# Reading a minibinder interface, swap by swap

The target is a DUF4926 domain-containing protein from a Chloroflexia bacterium: MPLSEFSLVRLTTDRYVSEGVNQGAIGIILEVFDDGYIVEFSRPDGTTIAWLAVDGEDFELAPKVSATSPDRSPV

The starting binder has 72 residues: PVEALYRIIRRFAIRMRSVRSPKDMFKLVPSTLLEIQSEARRQGIDPVTLKQVLIDFLELIRAIRRAKRANQ

Folding the sequences together gives this model.
Amino acid sequence: MPLSEFSLVRLTTDRYVSEGVNQGAIGIILEVFDDGYIVEFSRPDGTTIAWLAVDGEDFELAPKVSATSPDRSPV
Amino acid sequence: PVEALYRIIRRFAIRMRSVRSPKDMFKLVPSTLLEIQSEARRQGIDPVTLKQVLIDFLELIRAIRRAKRANQ
Repeated sequence: MPLSEFSLVRLTTDRYVSEGVNQGAIGIILEVFDDGYIVEFSRPDGTTIAWLAVDGEDFELAPKVSATSPDRSPV
Repeated sequence: PVEALYRIIRRFAIRMRSVRSPKDMFKLVPSTLLEIQSEARRQGIDPVTLKQVLIDFLELIRAIRRAKRANQ
């Protein structure tokens, strides 16, 4: 199934550790290609770890994400 | 310093002009992302500036994709 832009995902591989992104990292899809995705991986506090181009088989949807509060706004 | 990052993006854009296949286009994106971020670490560019450059790159990708779809 193709995933949409802004979907939350969890990295399921350790293949990107050299880029600073560990297995289990949470990311958000920023762009969808036929052959992959651009994903922004962030720490739980919202700071960006890295932007990576990943294959669809390297992550899973993150349906277990805790209820995310919009109160994260830094305004 | 940040000019090195935009030079990487410009090189990508030039290479995209000669790419006819969508698959070849997608092969250049992963390496370009890594190059931008690696060069930013080497240059000591702050995370805020790096994020601005990455956003500019994403917008360029979107513009190129839009233009290629319109020409089909």

The site lies mostly on the target's strands, where hydrophobic Phe33, Ile38, Trp51 and Ala53 sit among acidic residues such as Glu31 and Glu40. The binder meets it with helices 2 and 3.

All structures and binding outcomes here are computational predictions, and none has been checked by experiment. Each variant is made from and compared with the reference, the best design so far. Swaps are always in the binder, and target residues are identified as such.

## Arg41Val and Ile55Thr

Arg41 in helix 2 grazes target Glu19, while Ile55 in helix 3 rests on target Trp51. The pair is predicted to impair binding. No reliable bound arrangement emerges. A smaller, polar threonine may cover the tryptophan poorly, though either swap could be responsible.

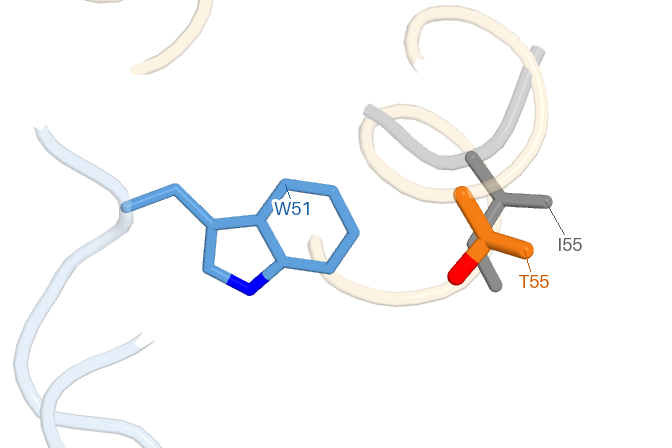
Ile55Thr beside target Trp51, with the old side chain gray, the new one orange and the target's residues blue. Each close-up shows one of several predicted models, with close polar atoms joined by dashes; the description keeps to bonds found in a majority of the models.

## Pro1Ser, Val29Ile and Leu34Ile

Pro1, at the chain's tip, has no lasting target contact. In helix 2, Val29 lies against target Ile38, and Leu34 against target Glu19. This variant is predicted to improve binding and becomes the reference, carrying all three swaps forward.

Ile29 now reaches target Phe33 as well as Ile38, Ile34 keeps the same partner, and Ser1 stays free. The extra carbon at position 29 plausibly fills hydrophobic space, but that swap is not tested alone.

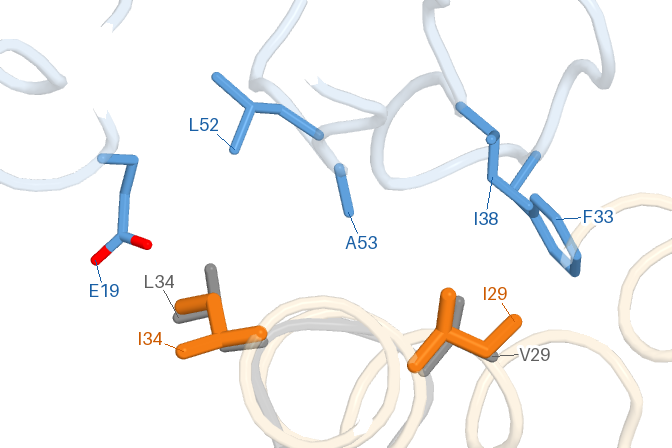
Val29Ile and Leu34Ile with target Glu19, Phe33, Ile38, Leu52 and Ala53.

## Pro22Gly and Asp46Ser

Pro22 in helix 2 brushes target Phe33, and the loop residue Asp46 has no regular partner on the target. Predicted binding is essentially unchanged, so the reference stays. The new residues are just as peripheral, which probably explains the tolerance.

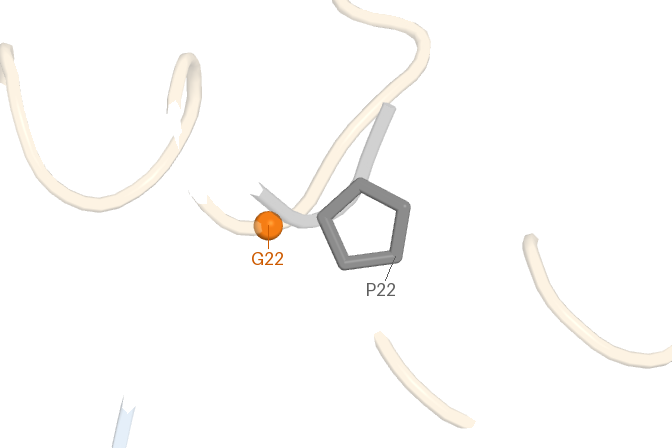
Pro22Gly, with no target residue near enough to draw.

## Pro22Gly, Lys27Arg and Arg65Met

In helix 2, Pro22 skims target Phe33 and Lys27 makes no consistent contact. Arg65 in helix 3 forms a salt bridge with target Glu31, hydrogen-bonds to the backbone of target Val32 and leans on target Phe33. Together the swaps are predicted to impair binding.

The binder cannot be placed with confidence. Methionine cannot supply arginine's polar bonds, which may matter in this reference, but Lys27Arg could also contribute.

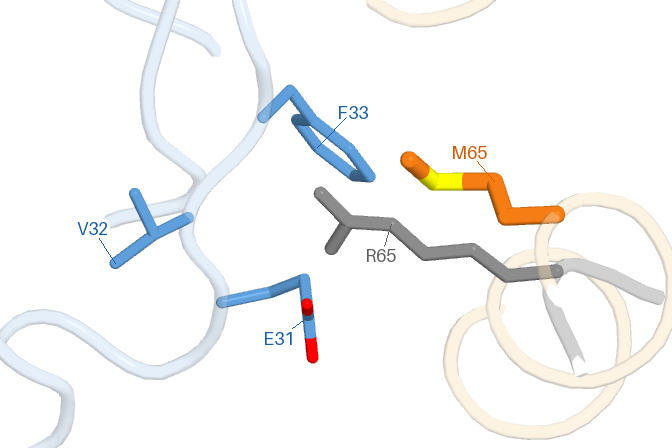
Arg65Met with target Glu31, Val32 and Phe33.

## Lys51Arg, Arg62Tyr and Arg65Lys

These helix 3 residues all form salt bridges: Lys51 with target Glu40, Arg62 with target Glu5 and Glu31, and Arg65 with target Glu31. Arg62 also hydrogen-bonds to the backbone of target Leu30. The combination is predicted to impair binding.

Arg51 and Lys65 preserve their predecessors' contacts, whereas Tyr62 only grazes target Glu31, making the lost charge at 62 the likeliest cause. Elsewhere, binder Met25 gains target Phe33, while binder Gln37 and Leu58 lose target Ala50 and Glu31, respectively.

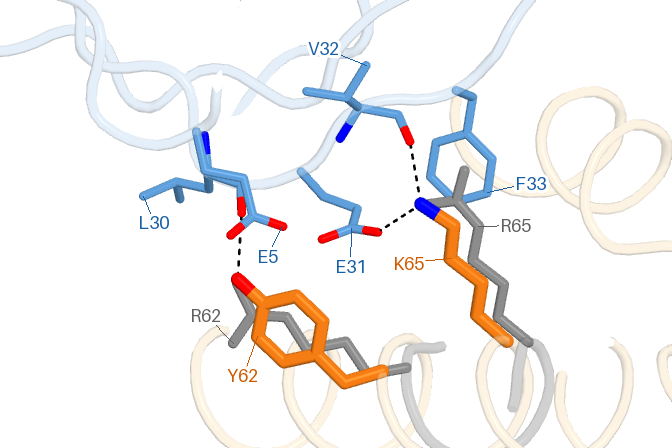
Arg65Lys and Arg62Tyr with target Glu5, Leu30, Glu31, Val32 and Phe33.

## Lys23Leu and Leu54Phe

Lys23 in helix 2 lightly touches target Asp34 and Asp35, and Leu54 in helix 3 sits against target Trp51. These swaps are predicted to impair binding severely. The complex has no dependable geometry. Phenylalanine may crowd the tryptophan, and removing a positive charge near two aspartates may also cost something.

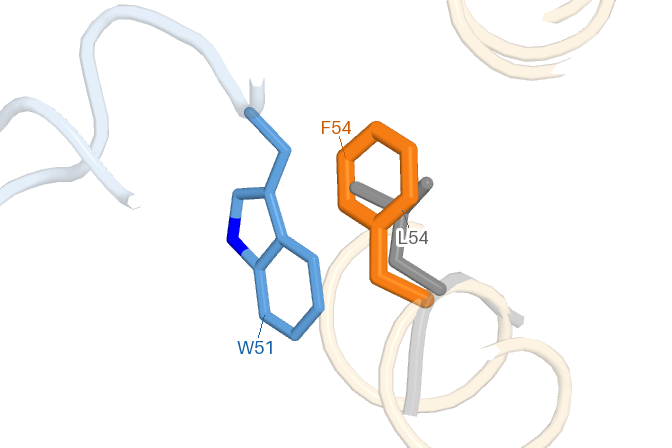
Leu54Phe beside target Trp51.

## Val48Ala and Ile64Val

Both positions are in helix 3, and neither steadily engages the target. Trimming them leaves predicted binding about level, and the swaps are not kept. The smaller side chains also stay off the interface, suggesting that it needs little from them.

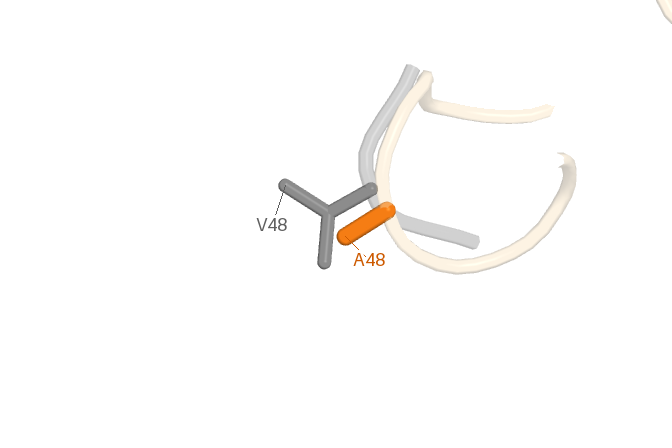
Val48Ala, with no target residue within drawing range.

## Pro22Val, Ile55Met and Leu58Phe

Pro22 just reaches target Phe33. In helix 3, Ile55 and Leu58 both meet target Trp51, and Leu58 also contacts target Leu30 and Glu31. The variant is predicted to impair binding greatly. No trustworthy placement remains. A rigid ring may not fit the space Leu58 occupies, although the three effects cannot be separated.

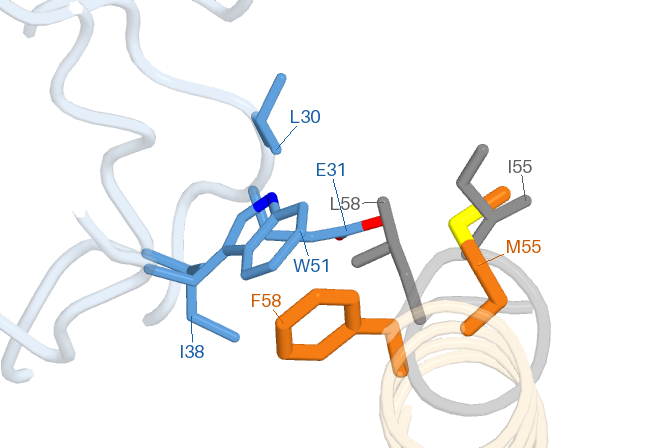
Leu58Phe and Ile55Met with target Leu30, Glu31, Ile38 and Trp51.

## Lys23Leu, Leu54Arg and Arg65Asn

Lys23 borders target Asp34 and Asp35, Leu54 covers target Trp51, and Arg65 spans target Glu31, Val32 and Phe33. Replacing all three is predicted to impair binding sharply. The binder's position becomes uncertain. Plausible costs include putting a charge into a hydrophobic contact at 54 and removing positive charges near the target's acids.

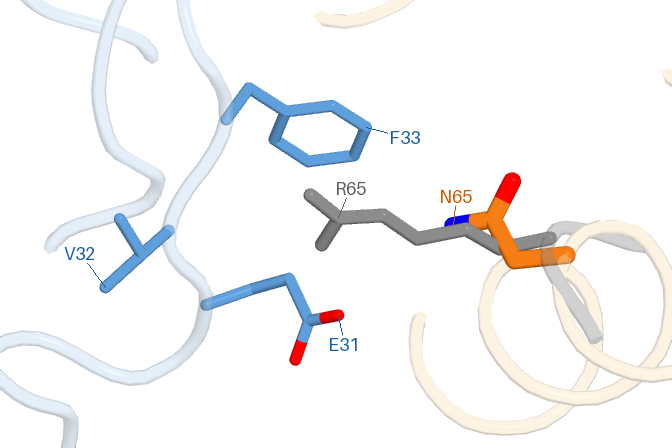
Arg65Asn, laid onto the reference's pose, with target Glu31, Val32 and Phe33.

## Pro22Gly and Ile55Met

Pro22 lies at the fringe of target Phe33, and Ile55 presses on target Trp51. Binding is predicted to stay much the same, and the reference stands.

Met55 keeps the tryptophan contact and Gly22 brushes target Phe33 and Asp35, though binder Ile61 loses target Phe33. Flexible, nonpolar methionine seems an adequate substitute, which shifts suspicion for the earlier triple swap toward Leu58Phe or Pro22Val.

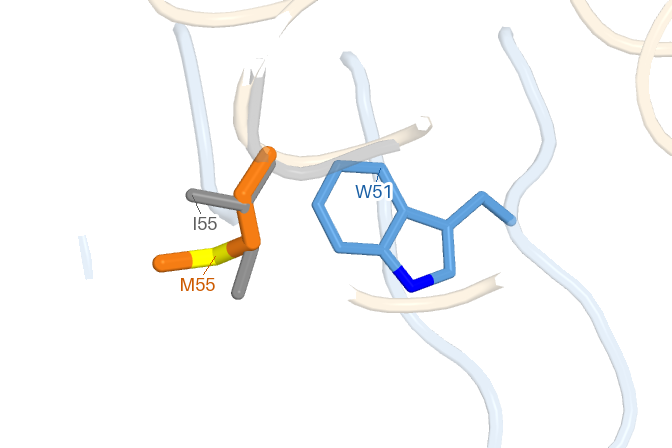
Ile55Met beside target Trp51.

## Phe26Ile and Ile34Arg

In helix 2, Phe26 spreads across target Phe33, Asp35, Gly36, Tyr37 and Ala53, while Ile34 touches target Glu19. The pair is predicted to impair binding heavily. No convincing complex forms in the model. Isoleucine probably cannot match the ring's broad, flat surface, but the new arginine may share the blame.

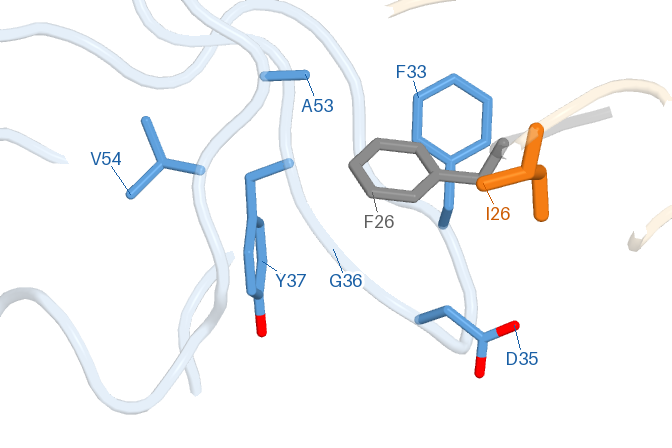
Phe26Ile with target Phe33, Asp35, Gly36, Tyr37, Ala53 and Val54.

## Met25Ile, Leu33Met and Gln37Tyr

Along helix 2, Met25 grazes target Phe33, and Leu33 lies on target Trp51, Leu52 and Ala53. Gln37 contacts target Ala50 and Trp51, hydrogen-bonding to the latter's backbone. This set is predicted to impair binding.

Ile25 settles on target Phe33, and binder Lys51 gains a hydrogen bond to target Thr48. However, Met33 trades leucine's partners for target Ile38, Tyr37 keeps the backbone bond but stops packing against target Trp51, and binder Ile34 loses target Glu19. Thinner coverage around the tryptophan seems to outweigh the gains.

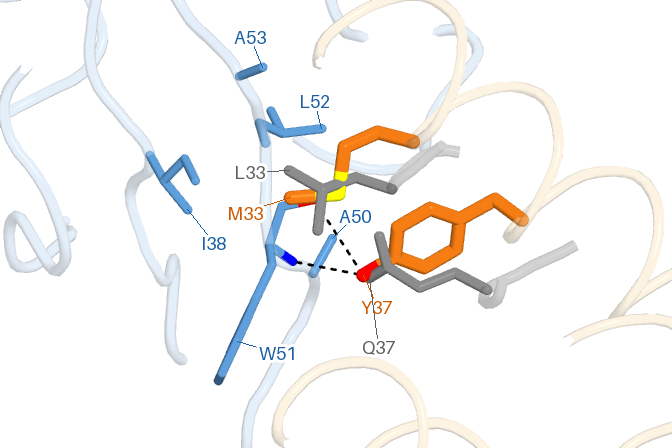
Leu33Met and Gln37Tyr with target Ile38, Ala50, Trp51, Leu52 and Ala53.

## Lys23Glu, Gln37Asn and Leu54Arg

Lys23 sits near target Asp34 and Asp35, while Gln37 and Leu54 both engage target Trp51. The swaps are predicted to impair binding drastically. The bound arrangement is unresolved, and each swap is suspect: glutamate may repel the aspartates, asparagine may fall short of the backbone, and arginine may disrupt hydrophobic packing.

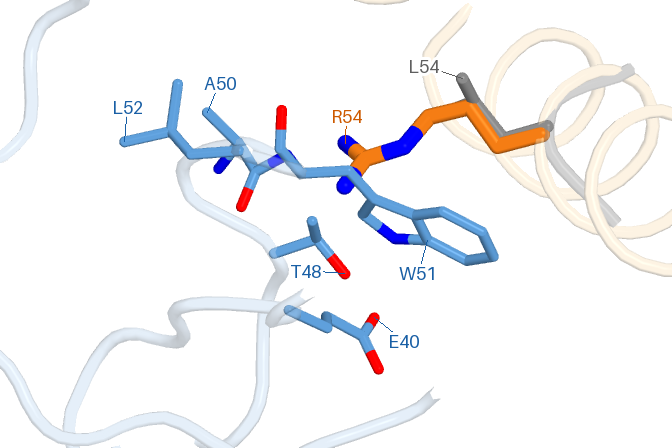
Leu54Arg, overlaid on the reference's pose, with target Glu40, Thr48, Ala50, Trp51 and Leu52.

## Ile55Val and Arg62Phe

Ile55 contacts target Trp51, and Arg62 links target Glu5, Glu31 and the Leu30 backbone. This variant is predicted to impair binding severely. It yields no reliable placement. Like the earlier tyrosine, phenylalanine at 62 cannot form salt bridges, a likely cost to which the shorter Val55 may add.

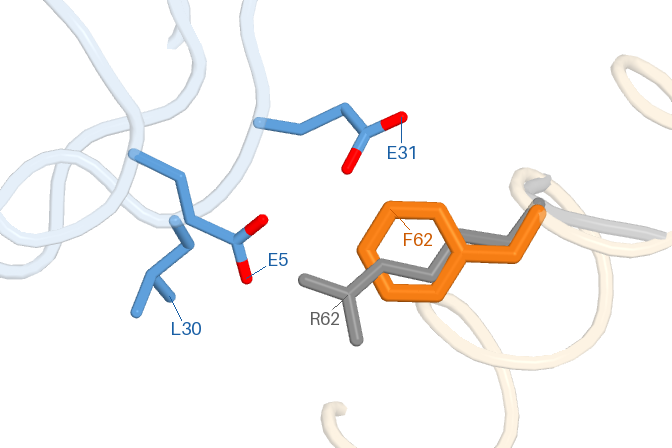
Arg62Phe, laid onto the reference's pose, with target Glu5, Leu30 and Glu31.

## Leu58Phe and Arg65Leu

Leu58 nestles among target Leu30, Glu31 and Trp51, and Arg65 holds target Glu31, Val32 and Phe33. Changing both is predicted to impair binding greatly. As with the previous Leu58Phe variant, the model finds no secure fit. That strengthens the case for crowding at 58, though losing Arg65 confounds it.

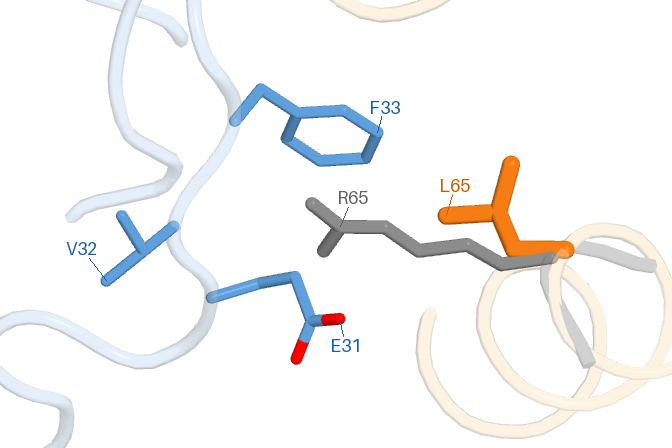
Arg65Leu, superimposed on the reference's pose, with target Glu31, Val32 and Phe33.

## Arg10Asp and Pro30Gly

Arg10 in helix 1 has no persistent target contact, and Pro30, within helix 2, rests on target Ala53. The pair is predicted to improve binding greatly, and both swaps enter the new reference.

Asp10 stays off the interface, Gly30 only skims target Ala53, and binder Lys51 gains packing against target Trp51. These contacts hardly explain so large a gain. Proline disrupts a helix's backbone hydrogen bonding, so removing it may let helix 2 seat better, but an indirect effect of Asp10 remains possible.

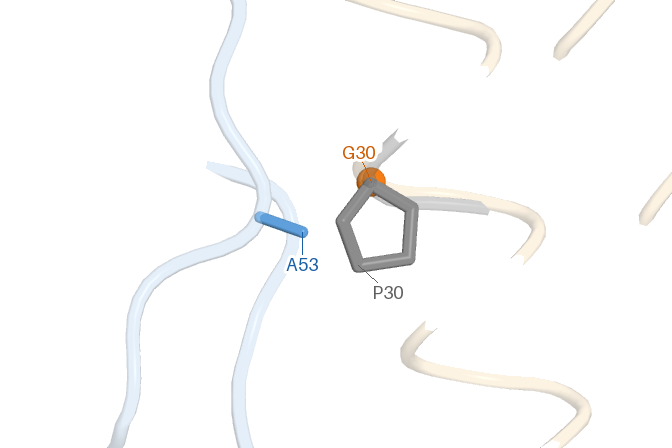
Pro30Gly beside target Ala53.

## Gln43Leu, Ile55Met and Ile64Val

Gln43 in helix 2 and Ile64 in helix 3 lack stable target partners, while Ile55 meets target Trp51. Predicted binding holds roughly steady, and nothing is carried forward. Binder Leu33 loses its contact with target Ile38, but Met55 still covers the tryptophan. Leu43 and Val64 remain outside the interface, probably explaining their tolerance.

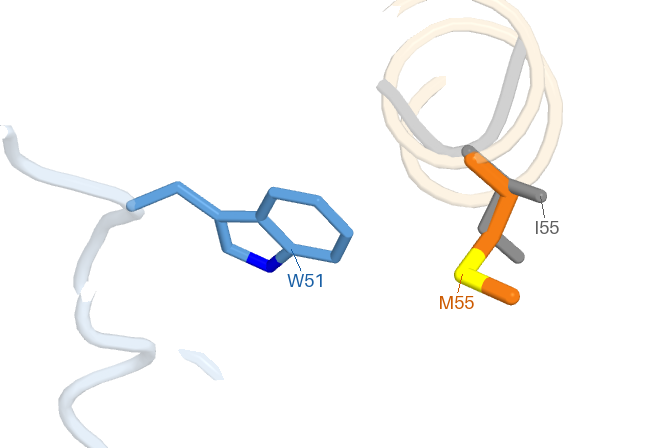
Ile55Met next to target Trp51.

## Ile55Met and Arg65Met

Ile55 lies on target Trp51, and Arg65 bonds to target Glu31 and Val32 while resting on target Phe33. No appreciable change in binding is predicted, so the reference remains.

Met55 keeps its partner, but Met65 retains only a faint touch on target Phe33. Binder Lys51 and Arg62 also lose packing against target Trp51 and Glu31, respectively. Arg65's bonds thus appear dispensable here. The earlier Arg65Met variant may have suffered from its weaker background or its companion swaps.

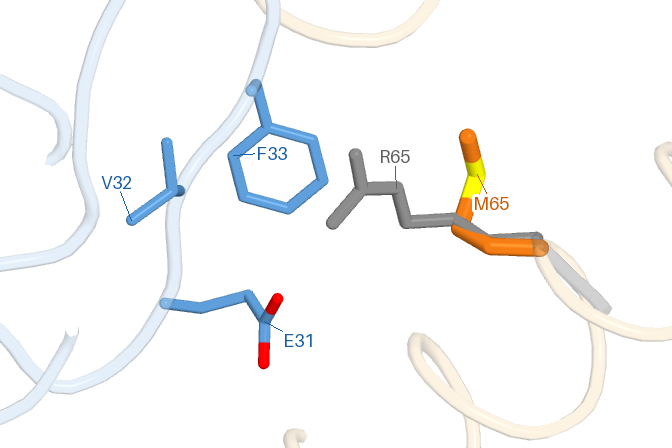
Arg65Met alongside target Glu31, Val32 and Phe33.

## Phe26His, Ile29Pro and Arg65Pro

All three original residues contact target Phe33. Phe26 also covers target Gly36, Tyr37, Ala53 and Val54, Ile29 meets target Ile38, and Arg65 bonds to target Glu31 and Val32. The swaps are predicted to impair binding sharply. No credible pose results. The prolines probably distort both interface helices, and histidine offers a smaller, more polar ring.

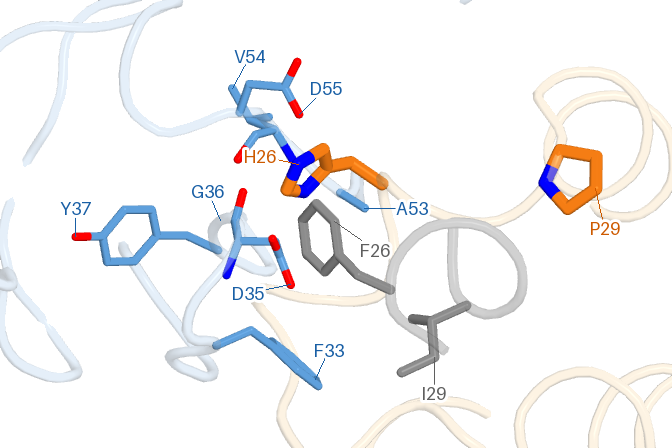
Phe26His and Ile29Pro, laid onto the reference's pose, with target residues including Phe33, Gly36, Tyr37, Ala53 and Val54.

## What this target wants from a binder

The best design is the Arg10Asp and Pro30Gly variant, which also inherits Pro1Ser, Val29Ile and Leu34Ile. Its interface is modelled with confidence, and it is predicted to bind far better than the start.

Final sequence: SVEALYRIIDRFAIRMRSVRSPKDMFKLIGSTLIEIQSEARRQGIDPVTLKQVLIDFLELIRAIRRAKRANQ

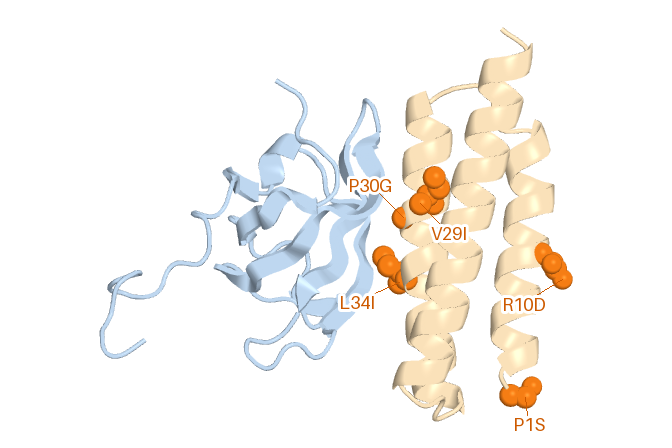
The final complex, with the target pale blue, the binder pale orange and side chains that differ from the start as orange spheres.

The predictions favor close hydrophobic coverage of target Phe33, Ile38 and Trp51. On binder helix 2, that means phenylalanine at 26 and aliphatic side chains at 29, 33 and 34, with Gln37 reaching the target's backbone. On helix 3, it means leucines at 54 and 58, isoleucine or methionine at 55, and isoleucine at the untested position 61. Glycine rather than proline is favored at 30, at least alongside Asp10.

Around this core, the predictions favor positive binder side chains facing the target's acids: Arg62 toward target Glu5 and Glu31, Lys51 toward target Glu40, and Lys23 beside target Asp35. Binder Arg65 adds a salt bridge, but can give way to methionine in the best design.

The changes to avoid appear to be aromatic rings at binder positions 54, 58 or 62, arginine at 54, loss of Phe26 and new prolines within the interface helices. Because every variant combines swaps, these preferences remain inferences.